Mutating a nanobody against a peptidase C39 domain

A tryptophan sits on a strand of the peptidase C39 domain-containing protein from Pedobacter cryoconitis, offering its broad ring to a binder. It belongs to a site that also takes in another strand and a helix, and a 112-residue nanobody modelled against this site was mutated one residue at a time. All structures and binding changes here were predicted by computation, not observed in an experiment.

The target: MYKNATPLPYPFYKQQQDNECALSCLKMVSEFYGKQITFEYLRELVQMDPEGISIYNVVKSLNLLNFKSLVVSATYFSLLEKAILPCIMLWKSNHYVVIYNITDGYVNFADPNTGLLMMDIKDFSGLYKDSEKEEWIILLEPRS

The starting nanobody: EVQLVESGGGLVQAGGSLRLSCVASGIDYSIVYMAWYRQPPGNERDWVATIKGDRTDYADSVKGRFTVSRDNAKNTLYLQMNSLEPEDTATYYCWDKPLEIWGQGTLVTVSS

This is the structural model for those sequences.
């Protein structure tokens, strides 16, 4: 499905541990805006729970990295075509990805576990719409 | 640290009105998906109202009397409480749904 398409280029950093997907997302969005940071620095910055990194800790970390943020429900995903990208999305599996482009019905996203991916919106929506748990999108932009 | 800060509580007579406010402190974060809860003296915390994007919802006991709203320019959540009754006496808390954090609360006392 998505493995047959070449995704758009984006800075990519694979997660170094299974519970560090959010660290990779923070690194990738920071690097997109020209902020060079290391995983070592992020591990010191970000408070981790035993089961990963909560939205609270992601938002707190974004603030410390000089971003302002806004969290919206994934039910508003279709409005992302008009939103500022990149953004970070939390999936039902407690997994964070970076969405960096939505064009012509295709989503380009960086999955810290897998790599850069391109998927049509219908297939991408199937990754989160069957969840009974609220899925969240973290919108962000640099503070001046 | 990230904090939700409520204000606007106080003593009011039955039939009166109050407007409570809630802001996120110590962070540049837009509040969008929020709820108000209240804890009457000696009781559990009860849901009062929710704002989720452009949708609002209310507990039956406050419907028609309370209005939740958000001022995006001030990044402030409000609870307008009208026609207050002694049963509305409680500590009122705002709660941010995505971050799962509570404010410290503001006390509302409604005298008969």
């Amino acid at each position: 499905m998505y493995k047959n398409a070449t995704p758009l280029p984006y800075p990519f950093y694979k997660q170094q541990q299974d519970n560090e997907c959010a660290l990779s997302c923070l690194k990738m969005v920071s690097e997109f805006y020209g902020k060079q940071i290391t995983f070592e620095y992020l591990r010191e910055l970000v408070q981790m729970d035993p089961e990963g990194i909560s939205i609270y800790n992601v938002v707190k970390s974004l603030n410390l990295l000089n971003f302002k943020s806004l969290v919206v429900s994934a039910t508003y995903f279709s409005l992302l075509e008009k939103a500022i990208l990149p953004c970070i999305m939390l999936w039902k599996s407690n997994h964070y990805v970076v969405i960096y482009n939505i064009t012509d019905g295709y989503v380009n996203f960086a999955d810290p576990n897998t790599g850069l991916l391109m998927m049509d919106i219908k297939d991408f929506s199937g990754l989160y719409k069957d969840s009974e748990k609220e899925e969240w999108i973290i919108l962000l932009e640099p503070r001046s | 640290e990230v904090q939700l800060v409520e204000s606007g509580g106080g003593l009011v007579q039955a039939g009166g009105s109050l407007r409570l406010s809630c802001v996120a402190s110590g962070i540049d974060y837009s509040i969008v998906y929020m709820a108000w809860y209240r804890q009457p003296p000696g009781n559990e915390r009860d849901w009062v109202a929710t704002i989720k994007g452009d949708r609002t919802d209310y507990a039956d006991s406050v419907k028609g009397r309370f209005t939740v709203s958000r001022d995006n320019a001030k990044n402030t959540l409000y609870l307008q409480m009208n026609s207050l009754e002694p049963e509305d006496t409680a500590t009122y808390y705002c709660w941010d749904k995505p971050l799962e954090i509570w404010g410290q609360g503001t006390l509302v006392t409604v005298s008969s």

Residues are numbered sequentially along each chain, not by an antibody scheme. At the start, the nanobody's CDR1 loop ran along the target strand from K68 to S73. Its CDR3 loop reached from the tryptophan, W136, to the target helix bearing I55, Y56 and V59.

With S30D introduced into the binder, predicted binding stayed about the same, and the running best did not change. Like serine, aspartate rested against the target's L70 and made a backbone-to-backbone hydrogen bond with S69. That bond needs no side-chain atoms, which may be why the swap mattered little.

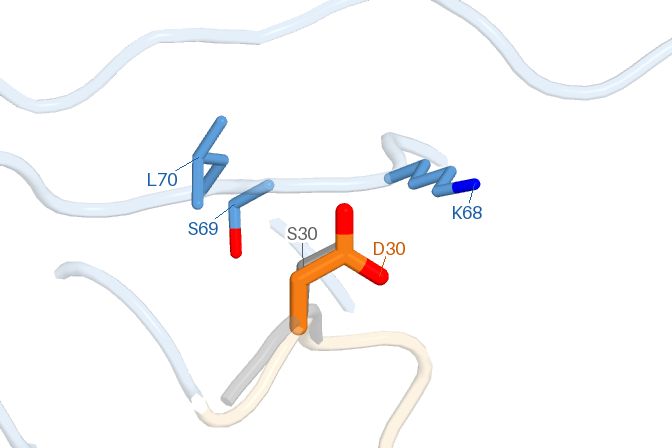
S30D beside the target's K68, S69 and L70, with the old side chain gray, the new one orange and target residues blue. These views use one predicted model apiece and draw its polar contacts as dashes; the text goes by what most predictions agree on, which may be fewer bonds.

The binder bearing D28W was predicted to stick far worse than the running best. D28 had lain against the target's K68 and R143, formed a salt bridge with R143, and made backbone hydrogen bonds to N63 and S69. The mutant could not be placed reliably, perhaps because a bulky, neutral ring cannot pair with that positive patch as aspartate does.

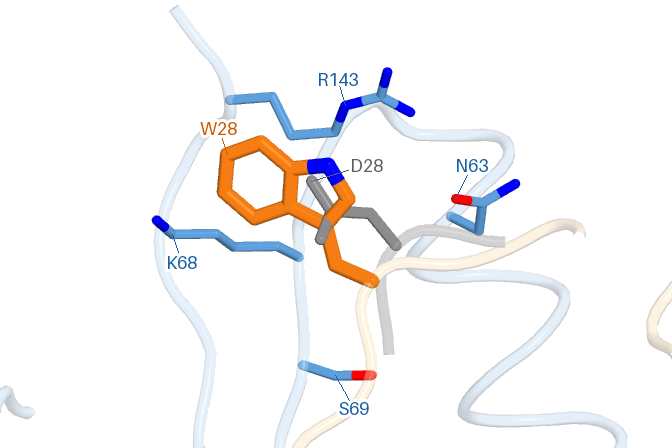
D28W laid onto the earlier design's pose, with the target's N63, K68, S69 and R143.

L99D made the nanobody a far looser binder than the running best in the model. This CDR3 leucine had nestled against I55, Y56 and V59 on the target helix, and with aspartate no dependable binding position emerged. Burying a charge against those nonpolar surfaces was probably too costly.

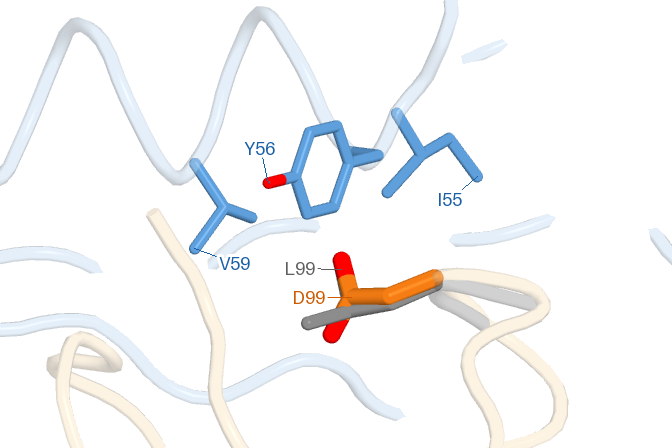
L99D laid onto the earlier design's pose, with the target's I55, Y56 and V59.

D28S, within CDR1, strongly disfavored predicted binding and left the binder's placement uncertain. Serine is small and polar but cannot replace the salt bridge to the target's R143. Since both a small and a large neutral residue fared badly here, lost charge seemed a better explanation than size.

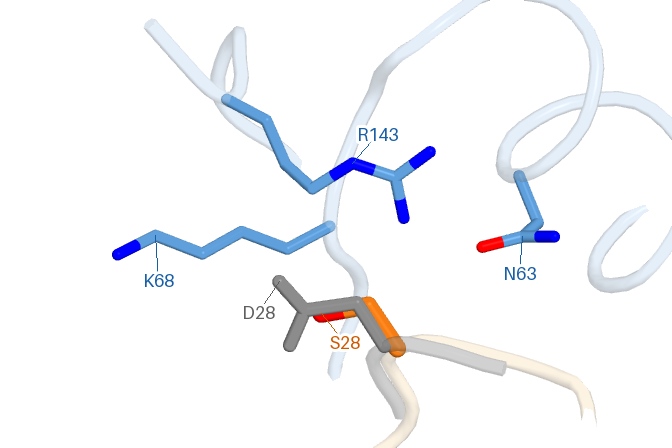
D28S with the target's N63, K68 and R143.

In terms of computed binding, I101K made the binder far inferior to the running best. The isoleucine had leaned on the target's Y56, whereas the mutant had no trustworthy fit. A flexible, charged lysine presumably covered that ring less well than a compact hydrocarbon.

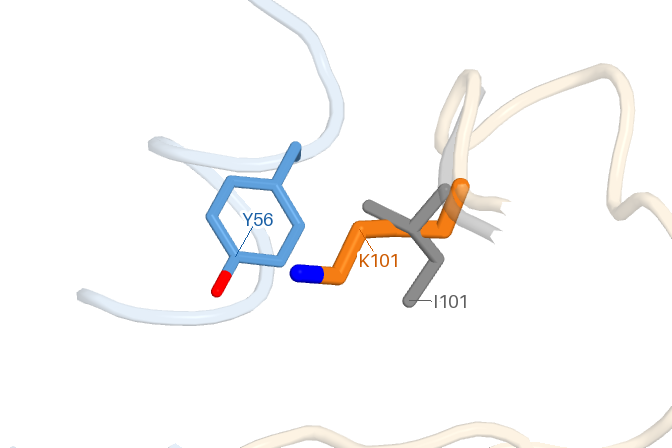
I101K with the target's Y56.

The prediction for S30I was that it greatly weakened binding. Serine had touched the target's L70 and bonded to the backbone of S69, but the mutant found no convincing position. Although isoleucine might seem a natural partner for leucine, its branched bulk may have disturbed the backbone pairing that serine and aspartate both allowed.

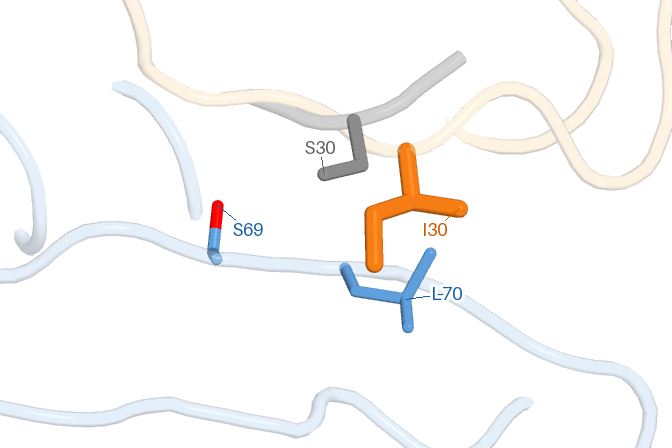
S30I laid onto the earlier design's pose, with the target's S69 and L70.

Relative to the running best, L99F gave a much looser predicted binder. Leucine's fit against the target's I55, Y56 and V59 gave way to an uncertain arrangement. Phenylalanine is hydrophobic too, so together with L99D this suggested that the spot selects for shape as well as greasiness.

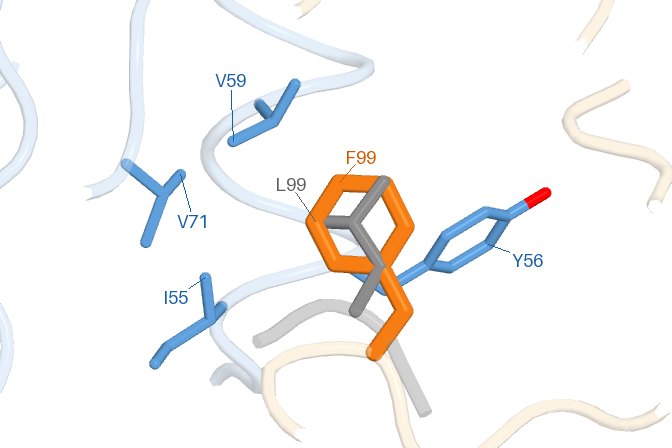
L99F with the target's I55, Y56, V59 and V71.

When I27L was introduced, modelled binding weakened. Leucine still met the target's V59 and N63, but binder D28 lost its backbone hydrogen bond to N63, and binder Y33 no longer packed against S73. Moving the side chain's branch point may have nudged the rest of CDR1.

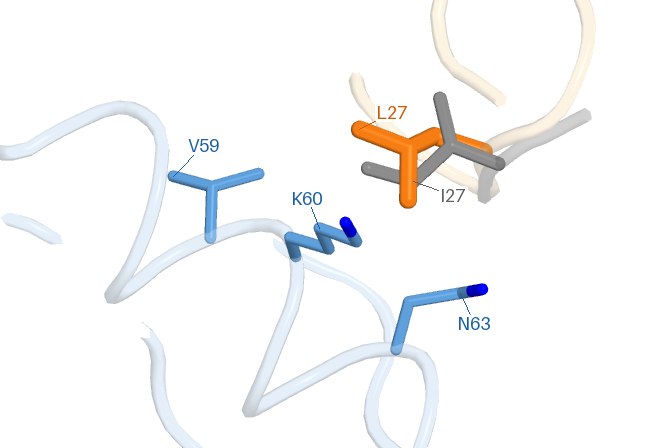
I27L with the target's V59, K60 and N63.

The binder carrying G26A was expected to hold on less well than the running best. Both residues only grazed the target's N63, so the local contacts did not explain the drop. Farther along, binder Y33 lost its contact with the target's V72, possibly because the loop relied on glycine's backbone freedom.

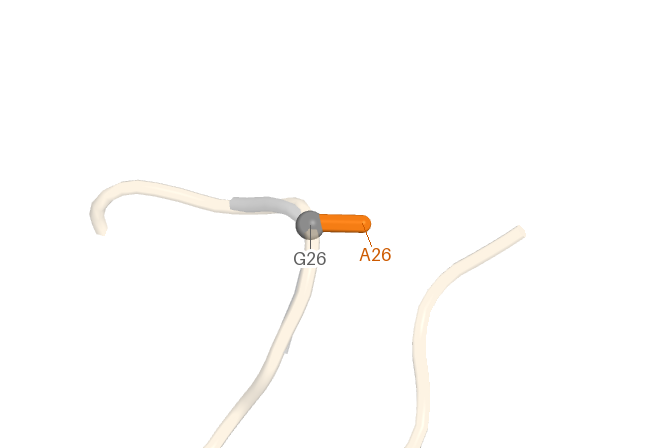
G26A, with no target residue close enough to be drawn.

P98Q made the nanobody, by computation, far looser than the running best. Proline had sat against the target's V71 and W136, and the glutamine mutant could not be docked with any certainty. The mutation likely removed both a nonpolar contact and a brace for CDR3, since proline's ring restricts the backbone.

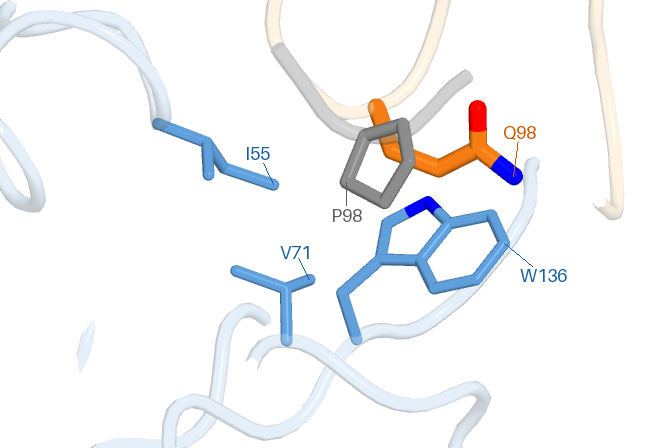
P98Q with the target's I55, V71 and W136.

Y33A in CDR1 disfavored binding in the model. Tyrosine had covered the target's V72, S73 and W136 and hydrogen-bonded to the S73 backbone. Alanine only brushed W136, apparently too short to fill the space.

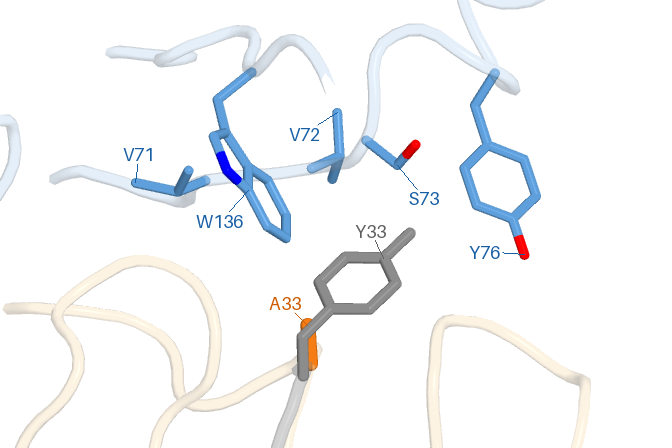
Y33A with the target's V71, V72, S73, Y76 and W136.

For predicted binding, S30H left the binder far behind the running best. No reliable complex remained to show the former contacts with the target's S69 and L70. Histidine is polar, so its resemblance in outcome to isoleucine pointed to a limit on size here.

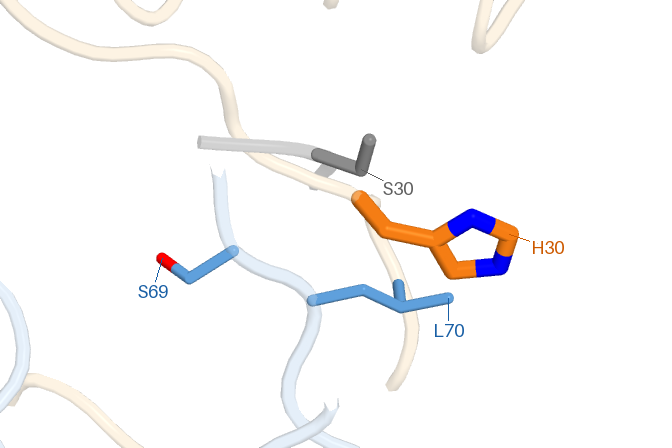
S30H laid onto the earlier design's pose, with the target's S69 and L70.

The model's estimate was that K97L strengthened binding, and this mutant replaced the starting design as the running best. Lysine and leucine both lay against the target's W136, so the contacts alone did not explain the gain. Leucine may have suited the ring's surroundings better because it has no charge to keep hydrated.

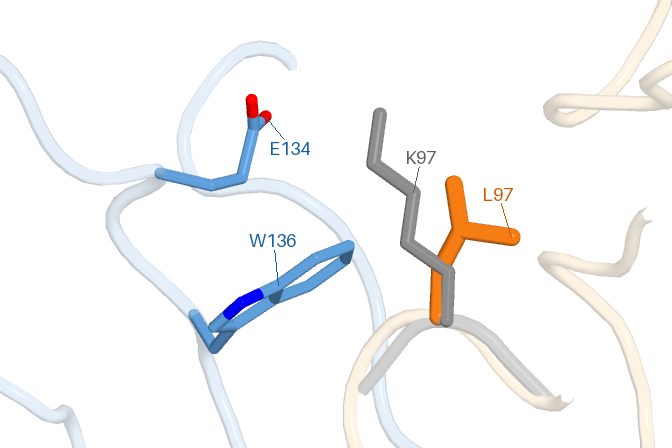
K97L with the target's E134 and W136.

Once P98D was added to the new running best, predicted binding fell sharply. Proline's contacts with the target's V71 and W136 gave way to an unresolved fit. As with glutamine, a polar and less constrained residue seemed a poor match for this hydrophobic surface.

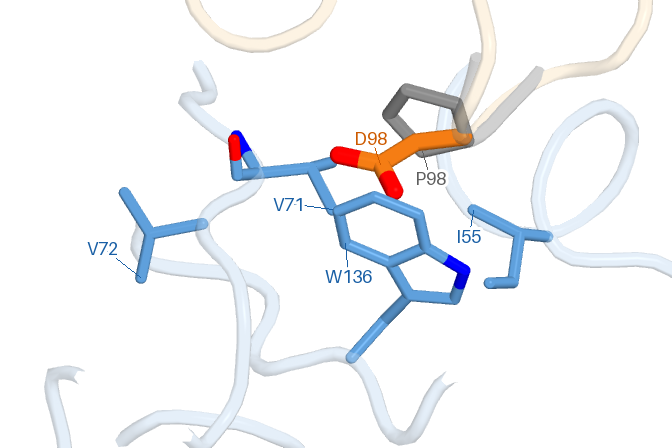
P98D laid onto the earlier design's pose, with the target's I55, V71, V72 and W136.

The binder bearing Y29E was computed to stick much worse than the running best. Tyrosine had spanned the target's V59 and V71, linking helix and strand, while glutamate merely skimmed S69. Binder D28 also lost its backbone hydrogen bonds to N63 and S69 and its packing against R143, suggesting that the ring had helped seat its neighbor.

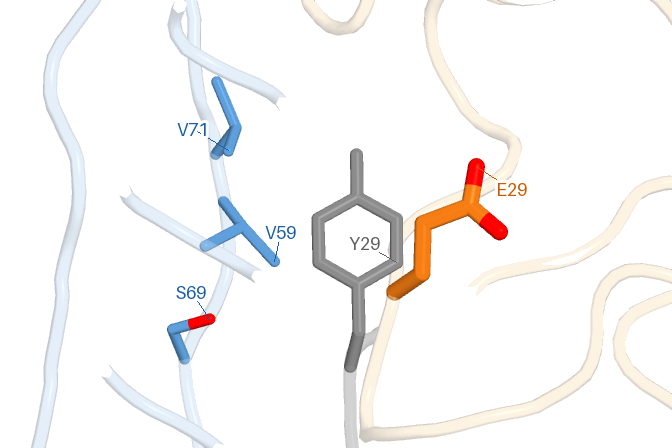
Y29E with the target's V59, S69 and V71.

Y33H made a tighter predicted binder than the running best and was carried forward alongside K97L. Histidine kept the contacts tyrosine had in that design, touching the target's V72, S73, Y76 and W136 and hydrogen-bonding to the S73 backbone. Elsewhere, binder Y29 gained contact with L70 and binder K52 gained a backbone hydrogen bond to Y76, while binder L97 eased off W136. The smaller ring may have let the nanobody settle differently while preserving what alanine had lost.

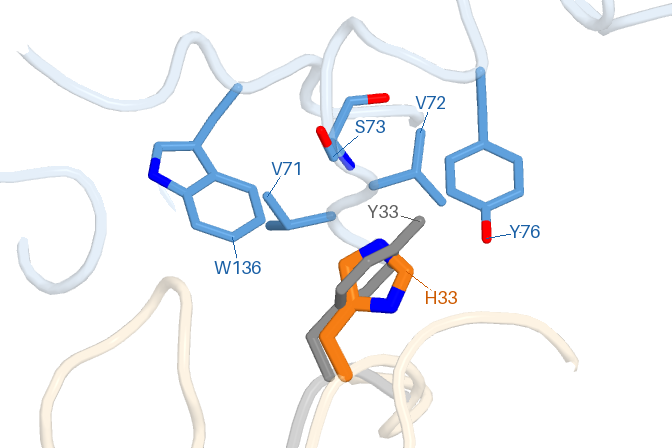
Y33H with the target's V71, V72, S73, Y76 and W136.

L97I, within CDR3, had a roughly neutral influence on predicted binding and was not kept. Isoleucine pressed against the target's W136, which leucine by then scarcely reached. Closer contact with the tryptophan from this position apparently added little.

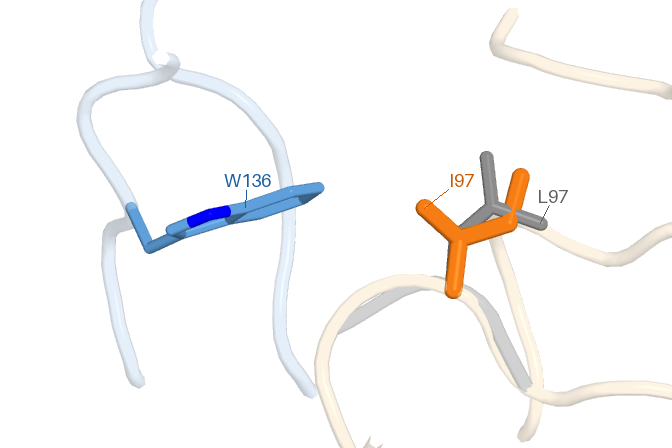
L97I with the target's W136.

The best design overall carried K97L and Y33H, and it was predicted to bind far better than the start. Its interface was modelled with confidence and included a salt bridge from K52 in the binder's CDR2 to the target's E134.

Its sequence: EVQLVESGGGLVQAGGSLRLSCVASGIDYSIVHMAWYRQPPGNERDWVATIKGDRTDYADSVKGRFTVSRDNAKNTLYLQMNSLEPEDTATYYCWDLPLEIWGQGTLVTVSS

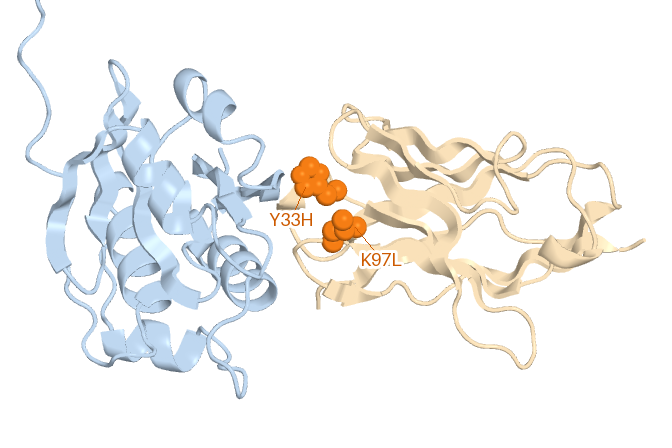
The whole final complex, with the target pale blue, the binder pale orange and the side chains changed by Y33H and K97L as orange spheres.

The predictions favored a binder that paired its CDR1 backbone with the target's S69, with aspartate at binder position 28 facing R143 and a small polar residue, serine or aspartate, at 30. They favored nonpolar cover for the target's helix and V71, supplied by the binder's I27, Y29, P98, L99 and I101. Near the target's W136, they preferred a hydrogen-bonding ring at binder position 33, histidine over tyrosine, and leucine or isoleucine at 97 in place of lysine.

They argued against removing the charge at binder position 28, adding bulk at 30, stripping the ring from 33, or putting charge at 29, 98, 99 or 101, and neutral glutamine was no substitute for P98 either. Even the conservative mutations G26A, I27L and L99F lowered predicted binding, so this site appeared to want a close match in shape as well as chemistry.